A binder to this site on a LysM peptidoglycan-binding domain-containing protein from Anaerolineae faces a mixed chemical problem. Aromatic and small aliphatic side chains lie along a helix, flanked by charged groups and loops that end at the acidic tail of the chain. The binder, here a nanobody, has to cover the nonpolar surface while giving the polar groups beside it suitable partners.

Target: MTQKDPFREAREKIRRQQEARKNQESTRQHDAAVKAQKELMDRRLAAARAKAAQRAKEEQIAQEKATLPVEYTVQPGDSLSAIALKFYGNAAYWEVIYQANRKRIGNNPSLIQVGQVLTIPKLD

Starting nanobody: QVQLQESGGGLVQAGGSLRLSCAASGSVSSIENMGWYRQAPGKQRELVAVIFTGAKYRADSVKGRFTISRDNAKNTVYLQMDSLRPEDTAVYYCNAGDKKNPYKKYWGQGTQVTVSS

A model of the two together, with the target as the first chain:
Amino acid sequence: MTQKDPFREAREKIRRQQEARKNQESTRQHDAAVKAQKELMDRRLAAARAKAAQRAKEEQIAQEKATLPVEYTVQPGDSLSAIALKFYGNAAYWEVIYQANRKRIGNNPSLIQVGQVLTIPKLD
Amino acid sequence: QVQLQESGGGLVQAGGSLRLSCAASGSVSSIENMGWYRQAPGKQRELVAVIFTGAKYRADSVKGRFTISRDNAKNTVYLQMDSLRPEDTAVYYCNAGDKKNPYKKYWGQGTQVTVSS
Repeated sequence: MTQKDPFREAREKIRRQQEARKNQESTRQHDAAVKAQKELMDRRLAAARAKAAQRAKEEQIAQEKATLPVEYTVQPGDSLSAIALKFYGNAAYWEVIYQANRKRIGNNPSLIQVGQVLTIPKLD
Repeated sequence: QVQLQESGGGLVQAGGSLRLSCAASGSVSSIENMGWYRQAPGKQRELVAVIFTGAKYRADSVKGRFTISRDNAKNTVYLQMDSLRPEDTAVYYCNAGDKKNPYKKYWGQGTQVTVSS
């Protein structure tokens, strides 16, 4: 029997190539969508973790503020700004501590001594 | 650089009131806090009141009589001084603290408050 269509093999090859390209494109689109969804989820998770960490820090500072005033003993490596950061969450509050302890510290706020007892005042 | 301009000082009778204002200009985004110090003749400069974003502090000697407030839109801090006493007589200095260096302070020129008996 003679071949009825001399181009049949060529058409079948072209059809298979077109199906392969379509399958590759569908796979690339799926993989890109999965990657994009994972990246979005990862960013949302990282943002949620950062927000939870910030809330936990804010809650700890609020709890410490609720116990003020307190007496605090200066530790090695302390500064007034470091102590203010610990109790108030802001190093700029050092002048509040300094003024409450002016007689104990003297005229130089940088000259606090290990073992010195400072009053950490309650804020308004 | 930050510039501070005080106003509102003057002479007042004991029991009277004054309101001090301090306007900040220049690099105002570098300001963390603003407040008031005072210095009487022969005495050391002392903190009167300071206002931060979420908190205030007043010296015990002025609690119940002085109120600090801030208008963020105008970058201005106010000290409302009520029930004034002769011992409140001093030069009052506006002060601002820097965000990056908590020990760096900007100072105004001072305004005289005199309380007569």

Residues are numbered sequentially along each chain, without an antibody numbering scheme. All structures and outcomes here come from computer prediction, not from an assay. Each mutant is built on, and compared with, the template: the best design up to that point.

## Mutant 1: G54Y

G54Y places a large ring in CDR2, where the glycine only grazes target Y93. Predicted affinity decreases sharply, and the mutation is dropped. No reliable complex emerges, so there are no new contacts to inspect. The loop may need a backbone shape that glycine adopts easily, or it may lack room for tyrosine.

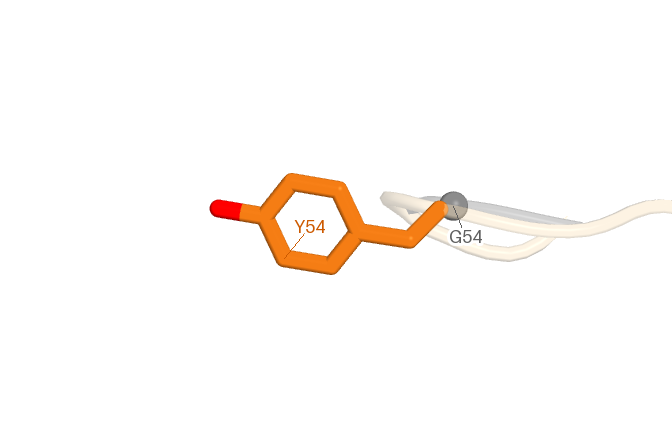
G54Y has no target residue near enough to draw; in all close-ups the old side chain is gray, the new one orange and target residues blue. Only one of the repeated predictions is pictured each time, with dashes for its possible hydrogen bonds; some don't hold up in repeat predictions, and the text doesn't count them.

## Mutant 2: P102W and Y103L

P102W and Y103L alter neighbors in CDR3. The proline rests on target A91 and makes a backbone hydrogen bond to W94, while the tyrosine lies against target S81 and W94 and hydrogen-bonds to the S81 backbone. The pair is predicted to diminish binding greatly and is not kept. The binder's placement becomes uncertain. Tryptophan may be too bulky, and leucine cannot make the tyrosine's hydrogen bond, but the two effects cannot be separated.

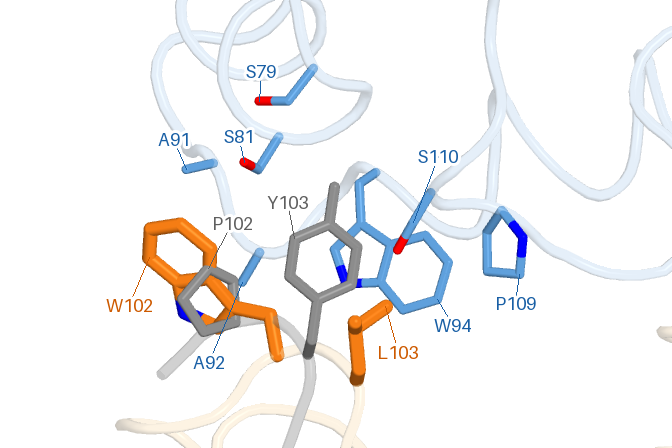
P102W and Y103L with nearby target residues, including S81, A91, A92 and W94.

## Mutant 3: Y103K

Y103K exchanges the ring that contacts target S81 and W94 for a flexible, positively charged chain. Predicted binding is strongly reduced, so the template stands. With no dependable pose, the reason is an inference: lysine may cover W94 poorly and bring a charge that has no partner.

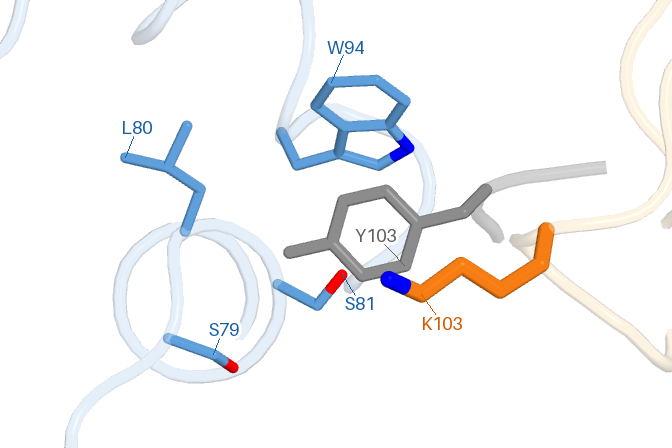
Y103K beside target S79, L80, S81 and W94.

## Mutant 4: Y103V

Y103V puts a short, branched, nonpolar side chain in place of that same tyrosine against target S81 and W94. Predicted affinity again decreases steeply, and tyrosine stays. The complex is not modelled with confidence. Hydrophobicity alone appears insufficient here, perhaps because valine cannot reach far enough across W94.

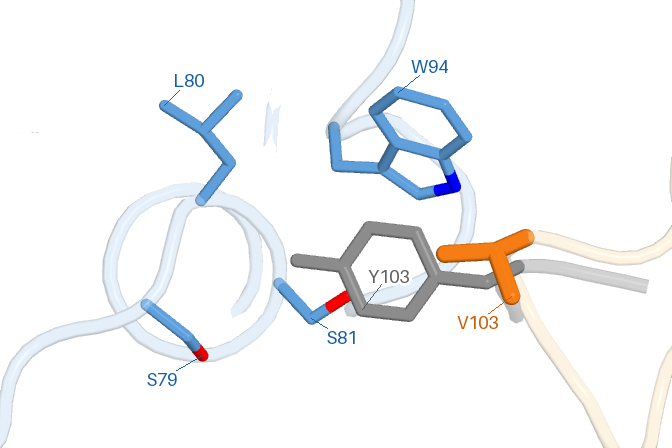
Y103V with target S79, L80, S81 and W94.

## Mutant 5: Y57L

Y57L changes the CDR2 tyrosine that lies across target V96, P121 and L123. This mutation is predicted to diminish binding severely and is discarded. No trustworthy pose remains. Although leucine matches the nonpolar character of this patch, a broad, flat ring probably spans its three residues better.

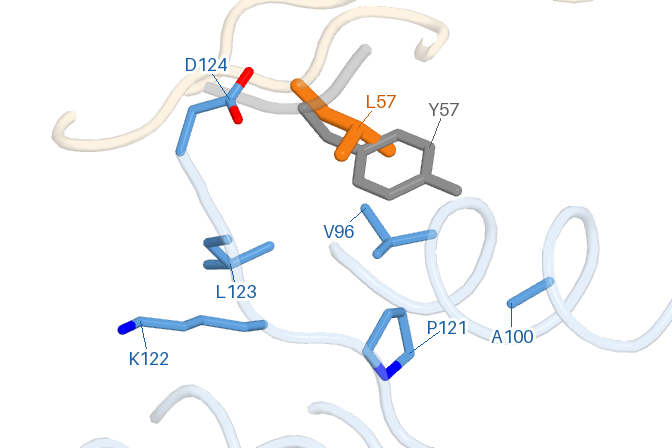
Y57L among target residues including V96, P121 and L123.

## Mutant 6: R58N and Y103D

R58N replaces a CDR2 arginine that forms a salt bridge and a backbone hydrogen bond with target D124. Y103D replaces the ring on target S81 and W94. Together they bring a large decrease in predicted affinity, and neither is retained. The binder has no well-defined position. Losing the charge pair could be responsible, as could setting a short carboxylate beside a tryptophan.

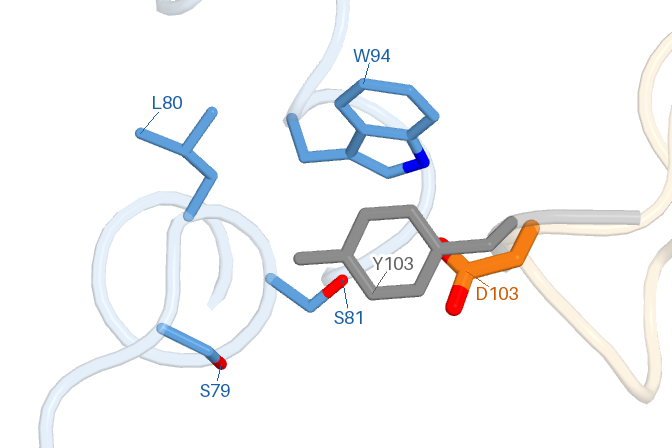
Y103D, one of the two mutations, near target S79, L80, S81 and W94.

## Mutant 7: Y57L and Y103W

Y57L, at the contact with target V96, P121 and L123, is now combined with Y103W, at the contact with S81 and W94. Predicted binding is greatly reduced, leaving the template as it was. Again the pose is unreliable. Since Y57L alone has a similar effect, this says little about tryptophan at 103.

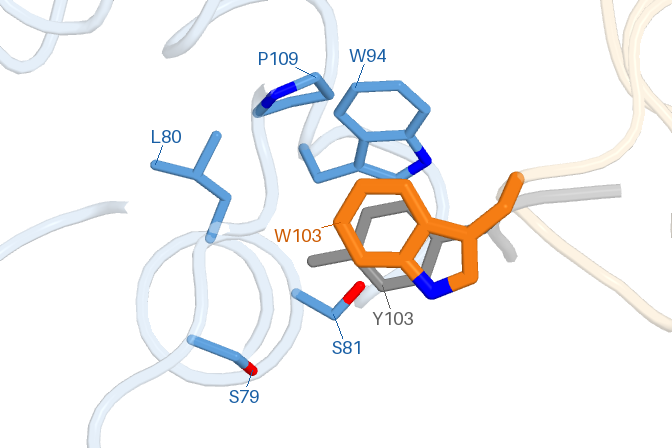
The Y103W mutation with target residues including S81, W94 and P109.

## Mutant 8: P102I and Y103M

P102I and Y103M put aliphatic side chains where proline touches target A91 and the W94 backbone interaction forms, and where tyrosine meets S81 and W94. Predicted affinity increases, and this mutant becomes the template.

I102 keeps the backbone hydrogen bond and packs against target A91, A92 and W94. M103 gives up S81 but contacts W94 and P109. Elsewhere, binder Y37 gains packing against target E95, while binder Q44 loses its hydrogen bond to target N107 and binder F52 loses contact with A92. Fuller coverage around W94 plausibly explains the gain, with methionine supplying uncharged reach that valine lacks. This comparison cannot divide the credit between the mutations.

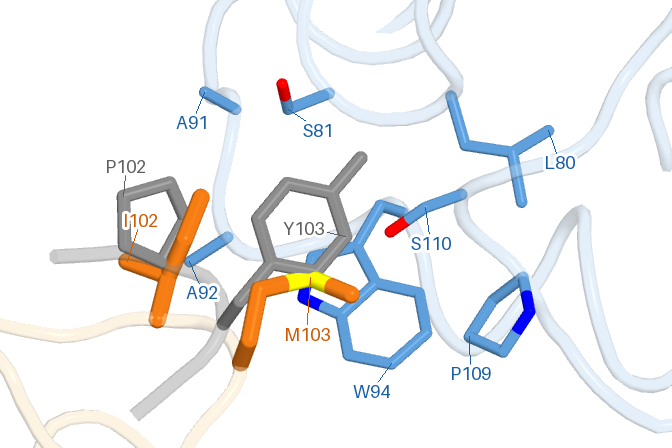
P102I and Y103M with target residues including S81, A91, A92, W94 and P109.

## Mutant 9: K105T

K105T shortens a CDR3 lysine that lies against target W94 and E95 and forms a salt bridge with E95. Predicted binding is reduced, so lysine is retained. Threonine makes no consistent target contact, and binder Y57 loses touch with target L123. Lysine likely serves twice, covering the tryptophan with its carbon chain and pairing its amine with the glutamate.

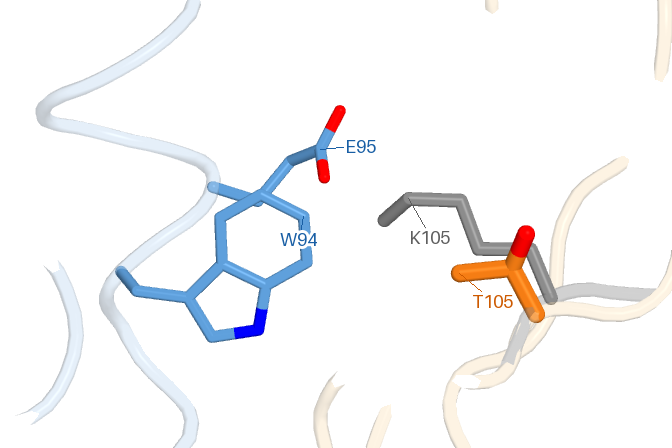
K105T next to target W94 and E95.

## Mutant 10: K56S

K56S trims a CDR2 lysine that leans on target D124 and shares a backbone-to-backbone hydrogen bond with it. The mutation is predicted to boost binding and joins the template. Serine keeps that hydrogen bond without the packing. Binder Q44 and F52 regain their contacts with target N107 and A92, while binder Y57 loses L123. The local contacts do not explain the gain, though a smaller side chain may let the binder settle differently.

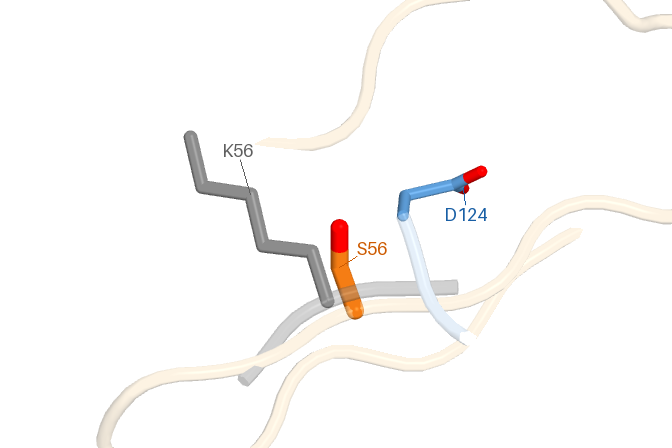
K56S beside target D124.

## Mutant 11: A55D

A55D adds a negative charge to CDR2, where alanine touches only target Y93 in the current template. Predicted binding is improved, and the mutation is carried forward. D55 forms a salt bridge with target K65, hydrogen-bonds to Y93, and packs against Y93 and L123. The carboxylate probably pays off because it finds two polar partners that alanine cannot use.

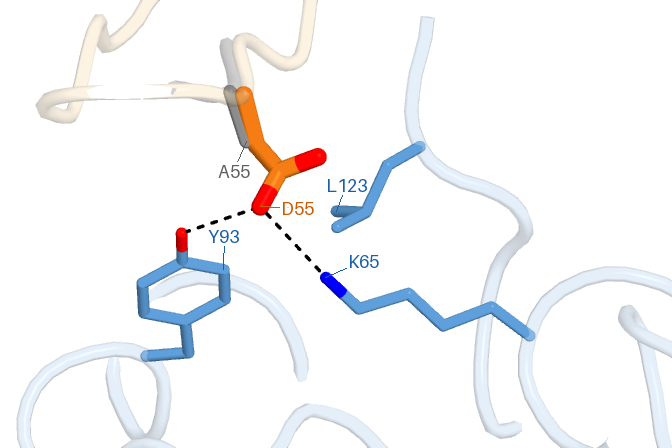
A55D with target K65, Y93 and L123.

## Mutant 12: M103Y

M103Y restores the original tyrosine in place of a methionine that now contacts only target W94. Predicted binding is essentially unchanged, and the template keeps methionine. Tyrosine packs on W94 and adds a hydrogen bond to target S81, with no clear net benefit. Either long, uncharged side chain seems adequate. This suggests that P102I drove the earlier gain in CDR3, although the template has changed since then.

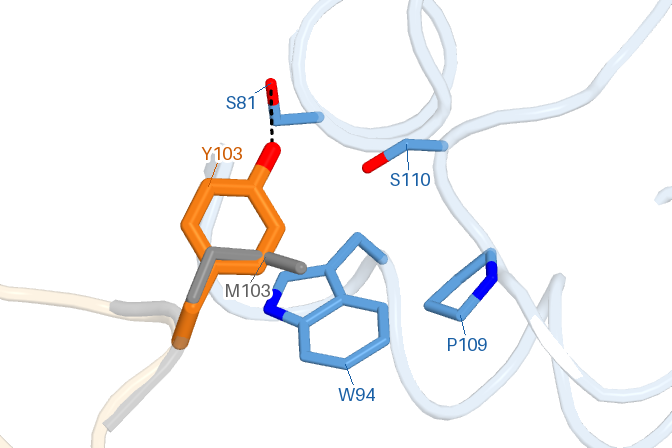
M103Y near target S81, W94, P109 and S110.

## Mutant 13: S56L and R58I

S56L and R58I make two CDR2 positions hydrophobic. Both original residues hydrogen-bond to target D124 through the backbone, and the arginine also forms a salt bridge with it. Predicted affinity decreases sharply, and both mutations are dropped.

The backbone bonds survive and L56 packs against D124, but the salt bridge from 58 is gone. Binder K63 pairs with D124 instead, and binder F52 loses target A92. Nonpolar groups are probably poor neighbors for this acidic chain end, and the substitute charge pair seems not to compensate. Neither mutation is tested alone.

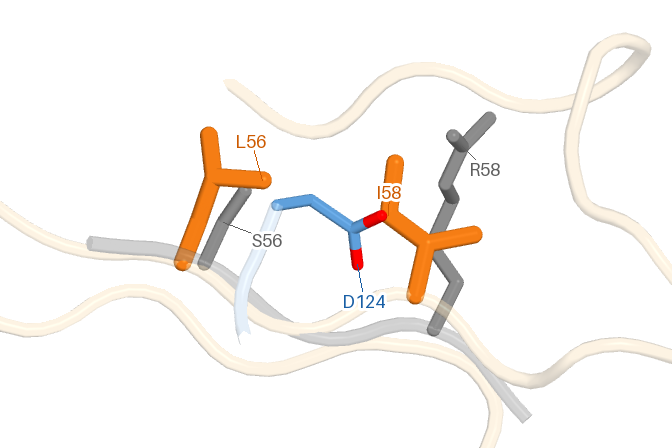
S56L and R58I around target D124.

## Mutant 14: F52Y

F52Y adds a hydroxyl to the CDR2 ring seated on target A92, Y93 and V96. Predicted affinity stays about level, so phenylalanine remains. Tyrosine preserves all three contacts and hydrogen-bonds to the A92 backbone. That bond may only repay the cost of removing water from the hydroxyl.

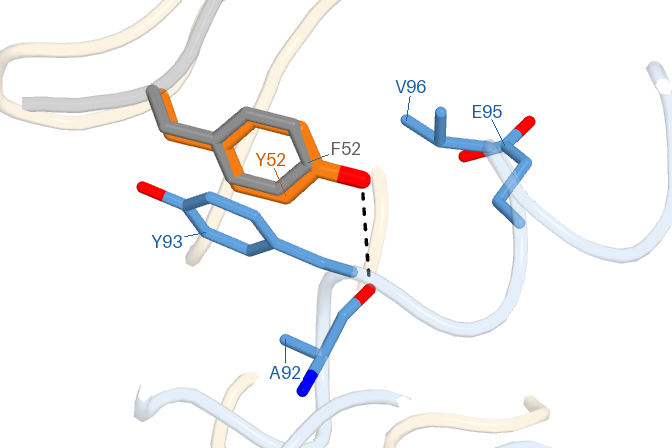
F52Y against target A92, Y93, E95 and V96.

## Mutant 15: Y57E and M103Y

Y57E puts a carboxylate where the ring covers target V96 and P121, and M103Y replaces the methionine on target W94. The combination is predicted to diminish binding drastically and is not adopted. It yields no credible pose. Because M103Y alone is about neutral in this template, Y57E is the likely cause, removing the ring and pressing a charge onto a nonpolar patch.

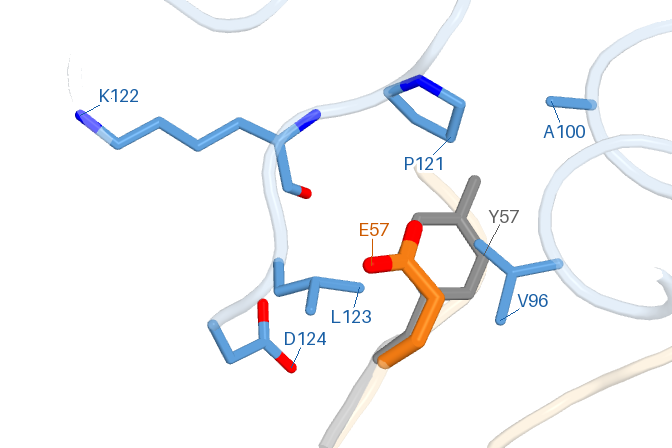
Y57E laid onto the template's pose, with target residues including V96, P121, L123 and D124.

## The final design

The best design is mutant 11, carrying A55D, K56S, P102I and Y103M. Its predicted binding is greatly improved over the start, and its modelled interface is moderately confident.

Final nanobody: QVQLQESGGGLVQAGGSLRLSCAASGSVSSIENMGWYRQAPGKQRELVAVIFTGDSYRADSVKGRFTISRDNAKNTVYLQMDSLRPEDTAVYYCNAGDKKNIMKKYWGQGTQVTVSS

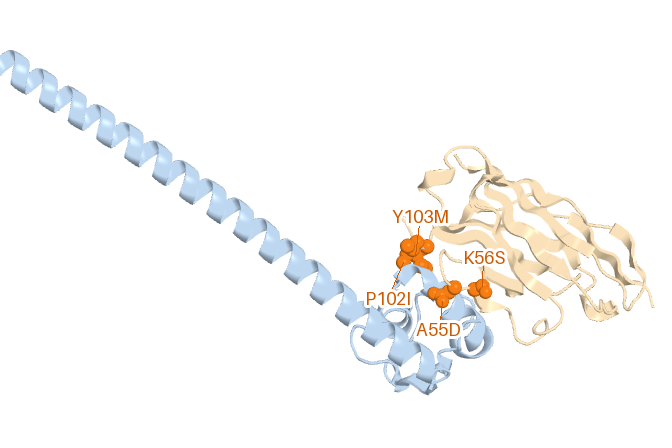
The final complex, with the target pale blue, the binder pale orange and side chains that differ from the start as orange spheres.

## What this target wants

The predictions favor nonpolar cover for target A91, A92 and W94, supplied by isoleucine at binder 102 alongside methionine or tyrosine at 103. They favor aromatic rings on either side of target V96: phenylalanine or tyrosine at binder 52, and tyrosine at 57 reaching to P121.

Around this core, they favor matched charges: binder D55 with target K65 and Y93, binder K105 with target E95, and probably binder R58 with target D124. Serine suits binder 56, whose backbone holds D124. Binder E32, Y37, Q44 and L47 also contact the target but remain untested.

The predictions argue against tyrosine at binder 54, lysine or valine at 103, removing the ring at 57, shortening K105 to threonine, and making 56 and 58 hydrophobic together. An extra hydrogen bond at 52 or 103 brings no clear predicted gain.